# An antibody interface on a bacterial DUF1540 protein

A site built largely from loops poses a mixed chemical problem: a binder must replace the water around exposed backbone and charged side chains while also covering the nonpolar groups between them. Here the site belongs to a bacterial DUF1540 domain-containing protein, and the binder is an antibody Fv.

Target sequence: MIIATDMPEVSSCAATECAYNTDSSCHARAITVGDGEHPDCDTFFSNSHHTSRQRNAGVGACKVTGCSHNIDFECSADKIELGYSGDTVNCLTYAH

Starting design: VH: EVQLVESGGGLVQPGGSLRLSCAASGFIFFDDWIHWVRQAPGKGLEWVGLINLLQELIIYDPKFQDRATISADNSKNTAYLQMNSLRAEDTAVYYCARGSSTRMSYWGQGTLVTVSS VL: DIQMTQSPSSLSASVGDRVTITCRASRDIKNFFNWYQQKPGKAPKVLIYYASNLQEGVPSRFSGSGSGTDYTLTISSLQPEDFATYYCLQFYDGVTTFGQGTKVEIK

Backbone model:
């Protein structure tokens, strides 16, 4: 499956426990946001071993239909930031 | 609607092998997290491992790493668990579940594997 | 290798009782922790994620608390449908581990 090349970029992520986080950059191939009402990062994977991958992640899907950036399960923002909101790893660009 | 159906269970002799299937529908299989969890009769839940095709990631609990293989076929929306060198303590209901790497929100109904002579 | 220990292993309570179940991790897991419910003959379902967040569709009588190594599930007023086994789960360092379970029986 080919990942869409027009995905918004994940510009930063404050969740340093994530295996895909190196120097506050996300290096997952793509992330998914939400599986319900809350804009948490579904791709967050806590691991002391971190990826050496260098490409920045895109936003592959957003399941948070209450977000004003969500258009048909895709993010219309130019870029997003990830980080903790309380104790969950969230899309901090979420807007209602 | 999200649906997961496990199959491939049954009676197997000790030392044998079998391959369980997890047929999925109602979601994009390629970028989702598929977990395998088992439960021996009357016992608790035990995580076996996970796969995510997009991230090219497969993780096992170390206790299964030398005799379990998790794989998937995206064209069939199906994940697989191959178990080798089966023993009586591998008798369990085997579930597949999906959600995120951290939260198993949708579960199949399970398939029973019985390892007995 | 993170071990999760639940207490108690079983309990009996009456409808309306406040029920508390605890789970201890062998090391700090930084709230990377969930609670699951399993009714007899059914697959488990997630109740609480990231230690304290209520899953959609789960009644508000369920709550989670704790941090570090010690975590608690509370049912504020036990209902007949809450007869089940409850499992904690950590997802801190690659490998996910369930606790051994707590069976809740209604008197």
């Amino acid at each position: 499956m080919i990942i869409a090349t027009d995905m918004p970029e994940v510009s930063s992520c404050a969740a340093t426990e994530c295996a895909y986080n190196t120097d506050s950059s996300c290096h997952a191939r793509a992330i998914t946001v939400g599986d319900g009402e809350h804009p948490d990062c579904d791709t967050f994977f806590s691991n002391s071993h971190h990826t050496s991958r260098q490409r920045n992640a895109g936003v592959g899907a957003c399941k948070v239909t209450g977000c004003s950036h969500n258009i048909d399960f895709e993010c219309s923002a130019d870029k997003i930031e990830l980080g903790y909101s309380g104790d969950t790893v969230n899309c901090l660009t979420y807007a209602h | 609607e999200v649906q997961l159906v496990e199959s491939g269970g049954g009676l197997v002799q000790p030392g044998g092998s079998l391959r369980l299937s997890c047929a999925a529908s109602g979601f994009i299989f390629f970028d989702d997290w598929i977990h395998w969890v088992r439960q021996a009769p009357g016992k608790g839940l035990e995580w076996v491992g996970l796969i995510n095709l997009l991230q090219e990631l497969i993780i096992y609990d170390p206790k299964f790493q030398d005799r379990a293989t998790i794989s998937a076929d995206n064209s069939k929306n199906t994940a697989y668990l191959q178990m080798n060198s089966l023993r009586a303590e591998d008798t369990a209901v085997y579930y597949c579940a999906r959600g995120s790497s951290t939260r198993m929100s949708y579960w199949g109904q399970g398939t029973l594997v019985t390892v007995s002579s | 290798d993170i071990q999760m220990t639940q207490s108690p292993s079983s309990l009996s309570a009456s409808v309306g009782d406040r029920v508390t179940i605890t789970c201890r991790a062998s090391r700090d897991i930084k709230n990377f922790f969930n609670w699951y419910q399993q009714k007899p003959g059914k697959a488990p379902k997630v109740l609480i994620y990231y230690a304290s967040n209520l899953q959609e569709g789960v009644p508000s009588r369920f709550s989670g608390s704790g941090s570090g190594t010690d975590y608690t599930l509370t049912i504020s007023s036990l209902q007949p449908e809450d007869f089940a086994t409850y499992y904690c789960l950590q997802f801190y360092d690659g490998v996910t581990t369930f606790g051994q379970g707590t069976k809740v029986e209604i008197k």

All structures and binding changes are computed from predicted interfaces, and none is measured. Each candidate is made from, and compared with, the best design so far, called the reference. Binder residues carry the prefix VH or VL, and unprefixed residues are the target's. Numbering is sequential along each chain.

## VH CDR3 and the neighbouring VL surface

The first swap, VH R103K, replaces an arginine that forms a salt bridge with D40. With lysine, predicted affinity stays where it was, and the starting design remains the reference. The bridge moves to D35, suggesting that either cation can find a partner on this acidic loop.

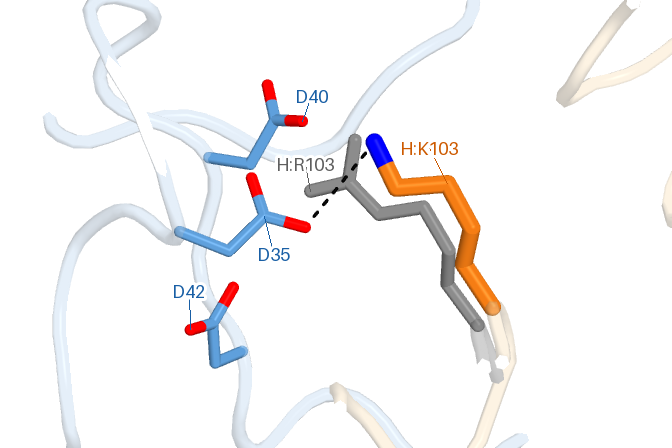
VH R103K near D35, D40 and D42, with the old side chain gray, the new one orange and target residues blue. Each close-up shows one of several predicted models, with close polar atoms joined by dashes; the text follows the consensus of the predictions, so the two can differ.

VL Y49F removes the hydroxyl from a framework tyrosine that only grazes H38 and T88. In the model, this appears to boost binding, and the candidate becomes the reference. Phenylalanine rests against both residues, probably because the ring settles more easily without a polar tip.

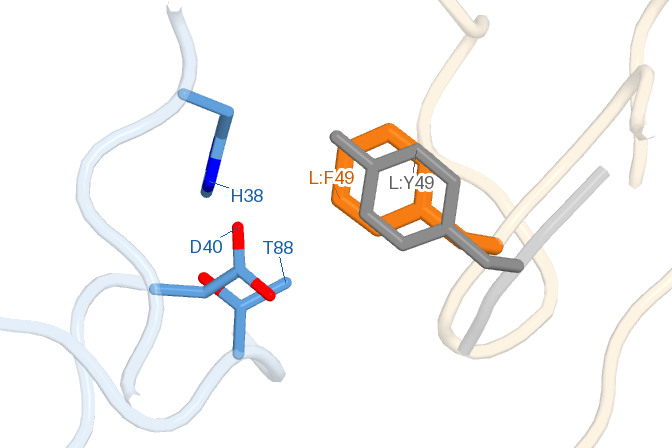
VL Y49F beside H38, D40 and T88.

VH S100Y enlarges a serine lying against D42. Computed affinity declines sharply, and the swap is dropped. Tyrosine merely brushes D42 and F44, and VH S101 loses a hydrogen bond to the D42 backbone, so the ring may be too bulky here.

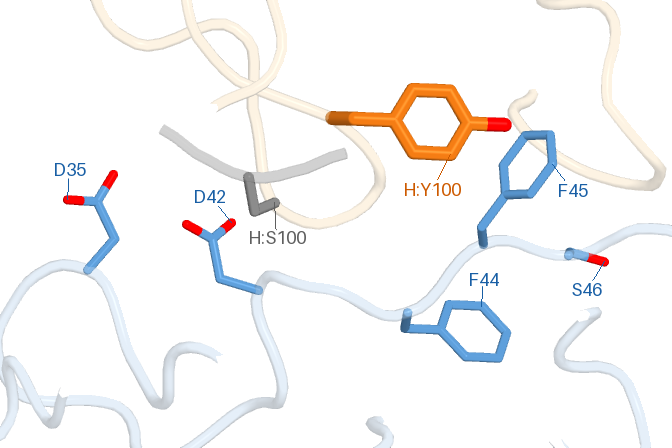
VH S100Y with D35, D42, F44, F45 and S46.

VL Y50L replaces a ring touching F44, D87 and T88. The prediction is a probable impairment, so tyrosine stays. Leucine reaches only D87, and VH S101 loses its backbone pairing with D42. A broad ring seems to help seat both chains.

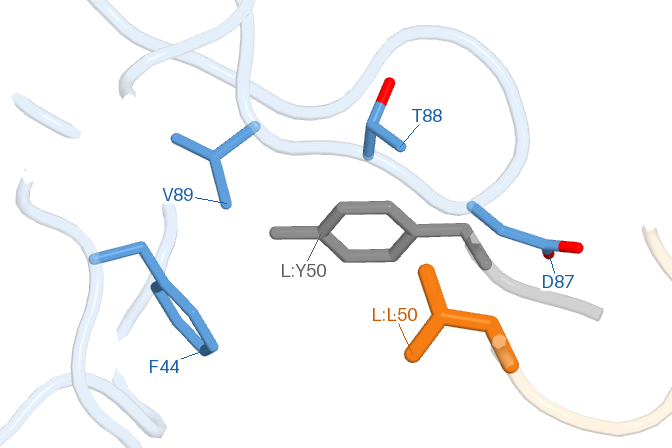
VL Y50L with F44, D87, T88 and V89.

## Around the two CDR3 loops

The next candidate combines VH S105A, VL F49Y and VL D93N. The serine hydrogen-bonds to D35, the phenylalanine contacts H38 and T88, and the aspartate skims S46, N47 and S48. With these swaps, predicted affinity falls, and none is kept. VL N93 gains hydrogen bonds to S46 and S48, but VH A105 cannot bond to D35 and VL Y49 loses its packing on H38. Undoing the earlier framework gain plausibly contributes, although the effects cannot be separated.

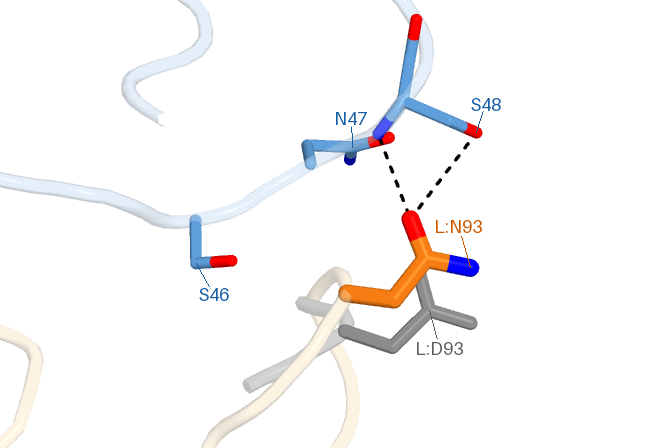
VL D93N beside S46, N47 and S48.

VH L57F, VL F32Y and VL F91D together alter a leucine on F45, a ring against E17, F44 and S46, and another ring on F44. The model suggests severely compromised binding, and the reference stands. No reliable arrangement of the complex emerges, so contacts cannot explain the result. A carboxylate beside F44 could be costly, but that is conjecture.

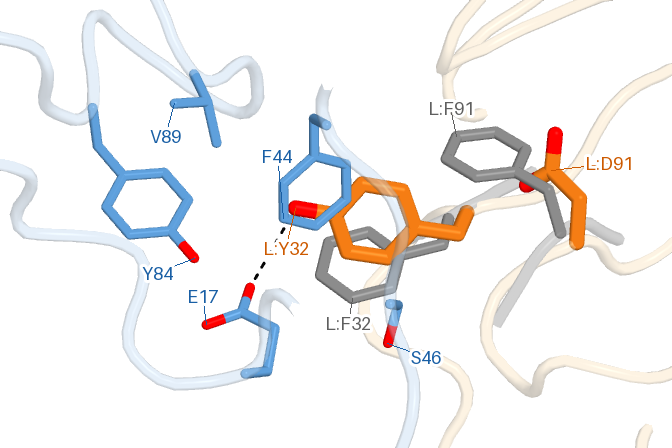
VL F32Y and VL F91D with E17, F44, S46, Y84 and V89.

VH S105T adds a methyl group to the serine bonded to D35. In silico, affinity is on par with the reference, which is retained. Threonine preserves the hydrogen bond, and its extra packing on D35 apparently adds little.

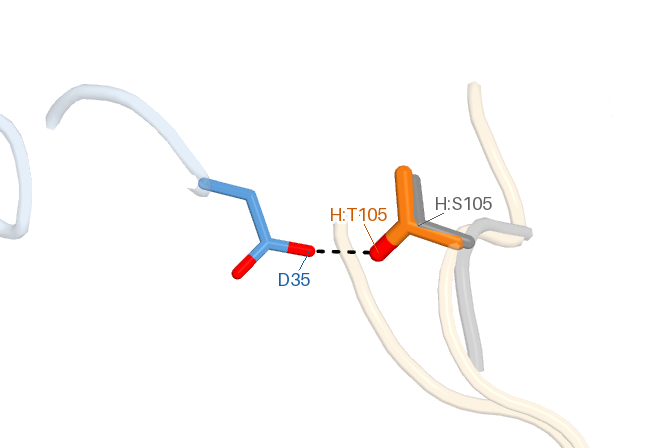
VH S105T beside D35.

VL Y92Q changes a residue whose backbone hydrogen-bonds to S46. The computed outcome is a probable wash, and tyrosine stays. Glutamine makes only faint contact with S46, while VH L54 gains a backbone hydrogen bond to R29. The tyrosine ring itself seems to contribute little.

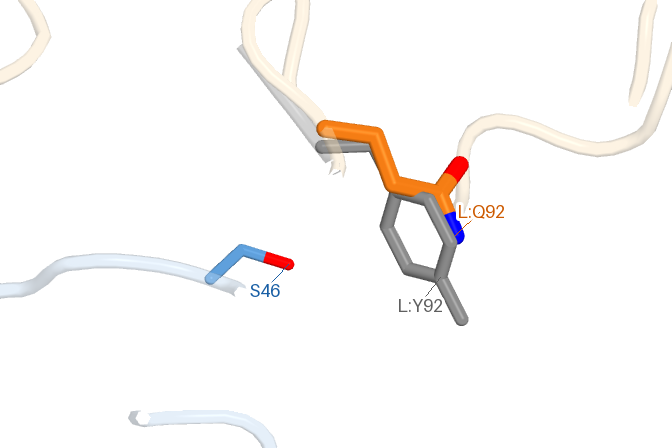
VL Y92Q beside S46.

## The CDR1 loops

VH D31L replaces an aspartate resting on T32. With leucine, predicted affinity rises, and this candidate becomes the reference. Leucine contacts I3, T32 and G60, while VH F27 comes to lie against A61 and K63. A nonpolar side chain probably covers this patch without the cost of stripping water from a charge.

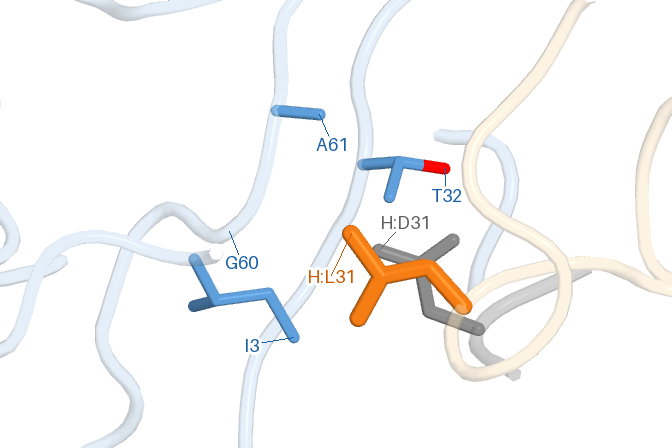
VH D31L with I3, T32, G60 and A61.

VL F32K puts a cation in place of the ring touching E17, F44 and S46. The swap appears neutral in the model and is not carried forward. Lysine forms a salt bridge with E17 and still touches F44, but VL D93 loses hydrogen bonds to S46 and S48. Gains and losses may cancel.

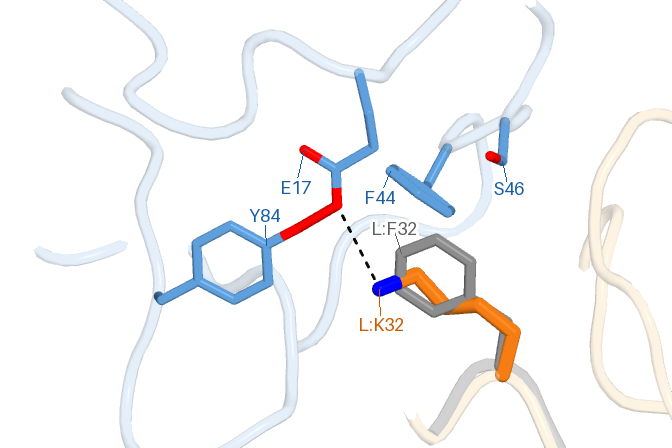
VL F32K with E17, F44, S46 and Y84.

## The target backbone from D42 to S48

VH S101T alters a serine that hydrogen-bonds to the backbone of D42 and F44. Computed affinity is level with the reference, which is unchanged. Threonine keeps those bonds and adds packing on T43 and F44, suggesting that the bonds matter more than the added surface.

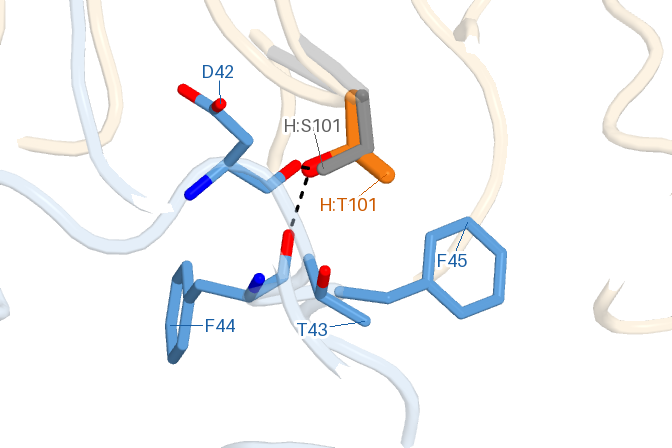
VH S101T along D42, T43, F44 and F45.

VL F91L, VL Y92R and VL D93G change three consecutive residues. Both rings lightly touch S46, the phenylalanine also grazes F44, and the aspartate now hydrogen-bonds to S46 and S48. A large impairment is predicted, and all three are discarded. Leucine has no stable contact, arginine only skims S46, and glycine keeps just the backbone pairing with S46. VL F32 also loses E17, and VL F49 loses T88. The loop may have loosened, though no single swap can be blamed.

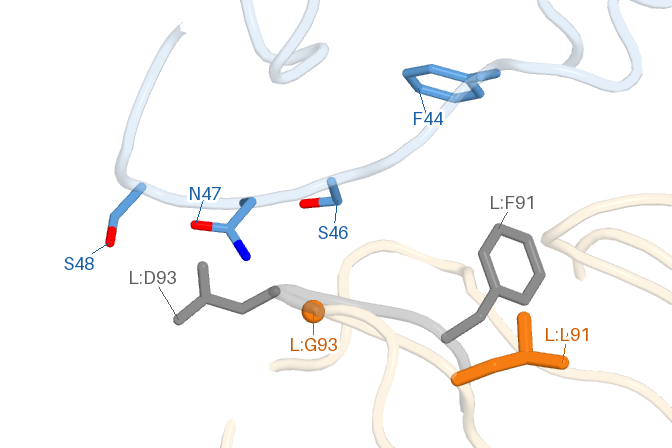
VL D93G and VL F91L with F44, S46, N47 and S48.

## The CDR2 loops and their surroundings

VH Q55E is next combined with VH S101T and VH R103K. The glutamine touches Y20 and bonds to the backbone of R29 and A30, the serine bonds to D42 and F44, and the arginine pairs with D40. With these swaps, modelled affinity rises, and all three enter the reference. Glutamate keeps the glutamine's contacts, adds packing on A28 and R29, and forms a salt bridge with R53. Threonine adds T43, lysine bridges both D35 and D40, and VH F27 reaches F73. Because the other two swaps appear neutral individually, the R53 bridge is an attractive explanation, but glutamate is never tested alone.

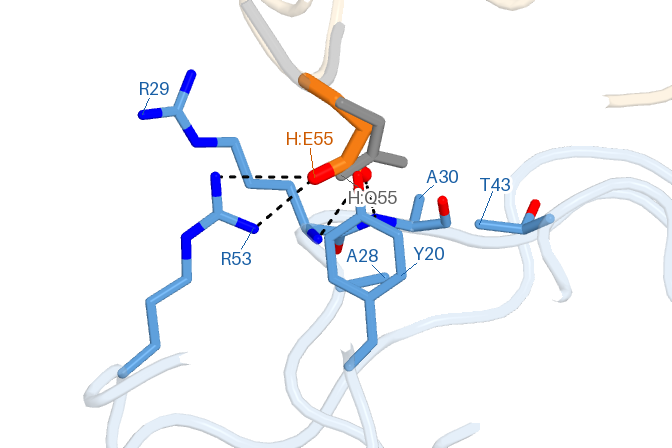
VH Q55E with Y20, A28, R29, A30, T43 and R53.

VH F30H, VH E55Y and VH Y106L replace a ring on M1, the glutamate paired with R53, and a tyrosine grazing D35. In the model, they appear to compromise binding greatly and are rejected. Histidine scarcely reaches M1, leucine makes no lasting contact, and the new tyrosine lies toward I31 and T32, without the salt bridge. Despite new polar contacts elsewhere, VH F27 loses A61 and K63, and VH L31 loses T32, which suggests that VH shifts unfavorably.

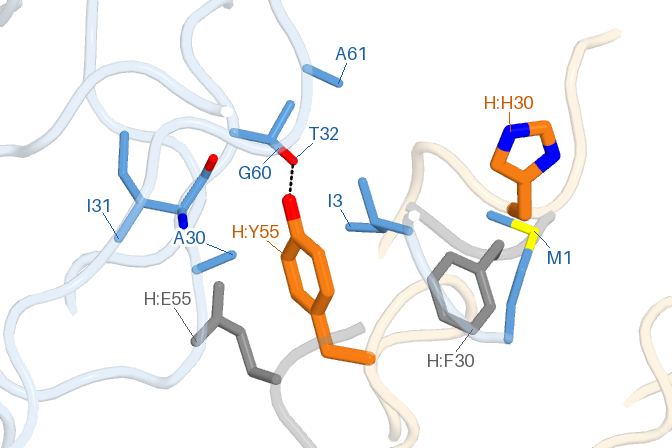
VH E55Y and VH F30H near M1, A30, I31 and T32, with the old binder laid onto the new pose.

VL Y50E puts an acid in place of the ring lying on D87 and T88. In silico, affinity declines, so the reference stands. Glutamate keeps T88 but loses D87 and sits near D40. Repulsion may contribute, although the setback with uncharged leucine suggests that losing the ring is itself costly.

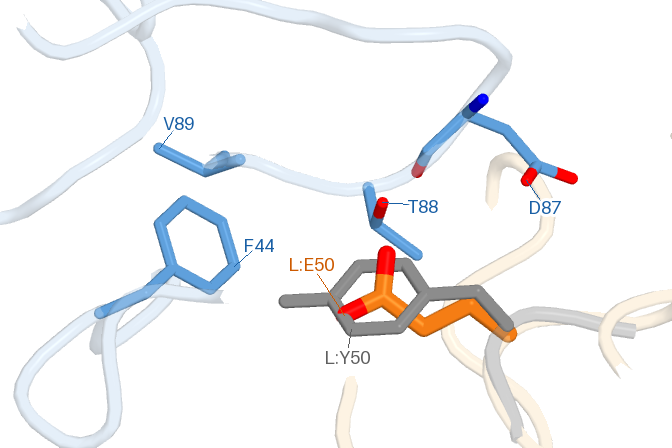
VL Y50E with F44, D87, T88 and V89.

## The interface as a whole

The best design carries VH D31L, VH Q55E, VH S101T, VH R103K and VL Y49F. It is predicted to bind far better than the starting design, through a confidently modelled interface.

Final design: VH: EVQLVESGGGLVQPGGSLRLSCAASGFIFFLDWIHWVRQAPGKGLEWVGLINLLEELIIYDPKFQDRATISADNSKNTAYLQMNSLRAEDTAVYYCARGSTTKMSYWGQGTLVTVSS VL: DIQMTQSPSSLSASVGDRVTITCRASRDIKNFFNWYQQKPGKAPKVLIFYASNLQEGVPSRFSGSGSGTDYTLTISSLQPEDFATYYCLQFYDGVTTFGQGTKVEIK

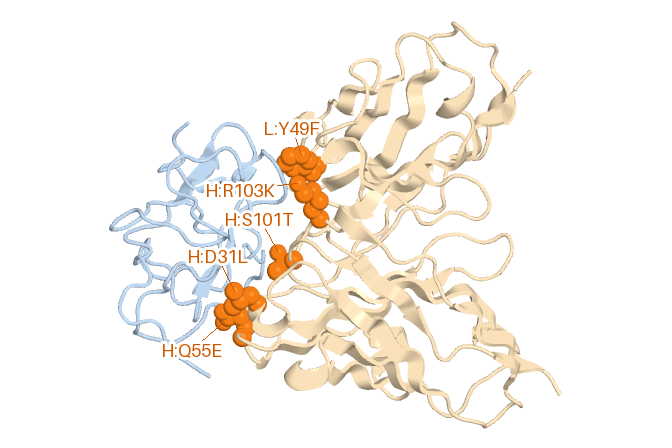
The final complex, with the target pale blue, the binder pale orange and side chains that differ from the start as orange spheres.

The predictions favor nonpolar cover from leucine at VH 31, over T32 and G60, and from phenylalanine at VL 49, against H38 and T88, with tyrosine retained at VL 50. Charges in the favored design are largely complementary: glutamates at VH 55 and VH 56 face R53 and R29, and a cation at VH 103 faces D35 and D40. Small hydroxyl residues suit VH CDR3, with serine at VH 100 and either serine or threonine at VH 101 and VH 105. VL 32 tolerates lysine and VL 92 glutamine, without predicted gain.

The predictions disfavor a bulky ring at VH 100 and leucine or glutamate at VL 50. Combined swaps also argue, less specifically, against giving up the ring at VL 91, remodelling the VL loop that pairs with S46, or replacing the VH 55 glutamate with tyrosine.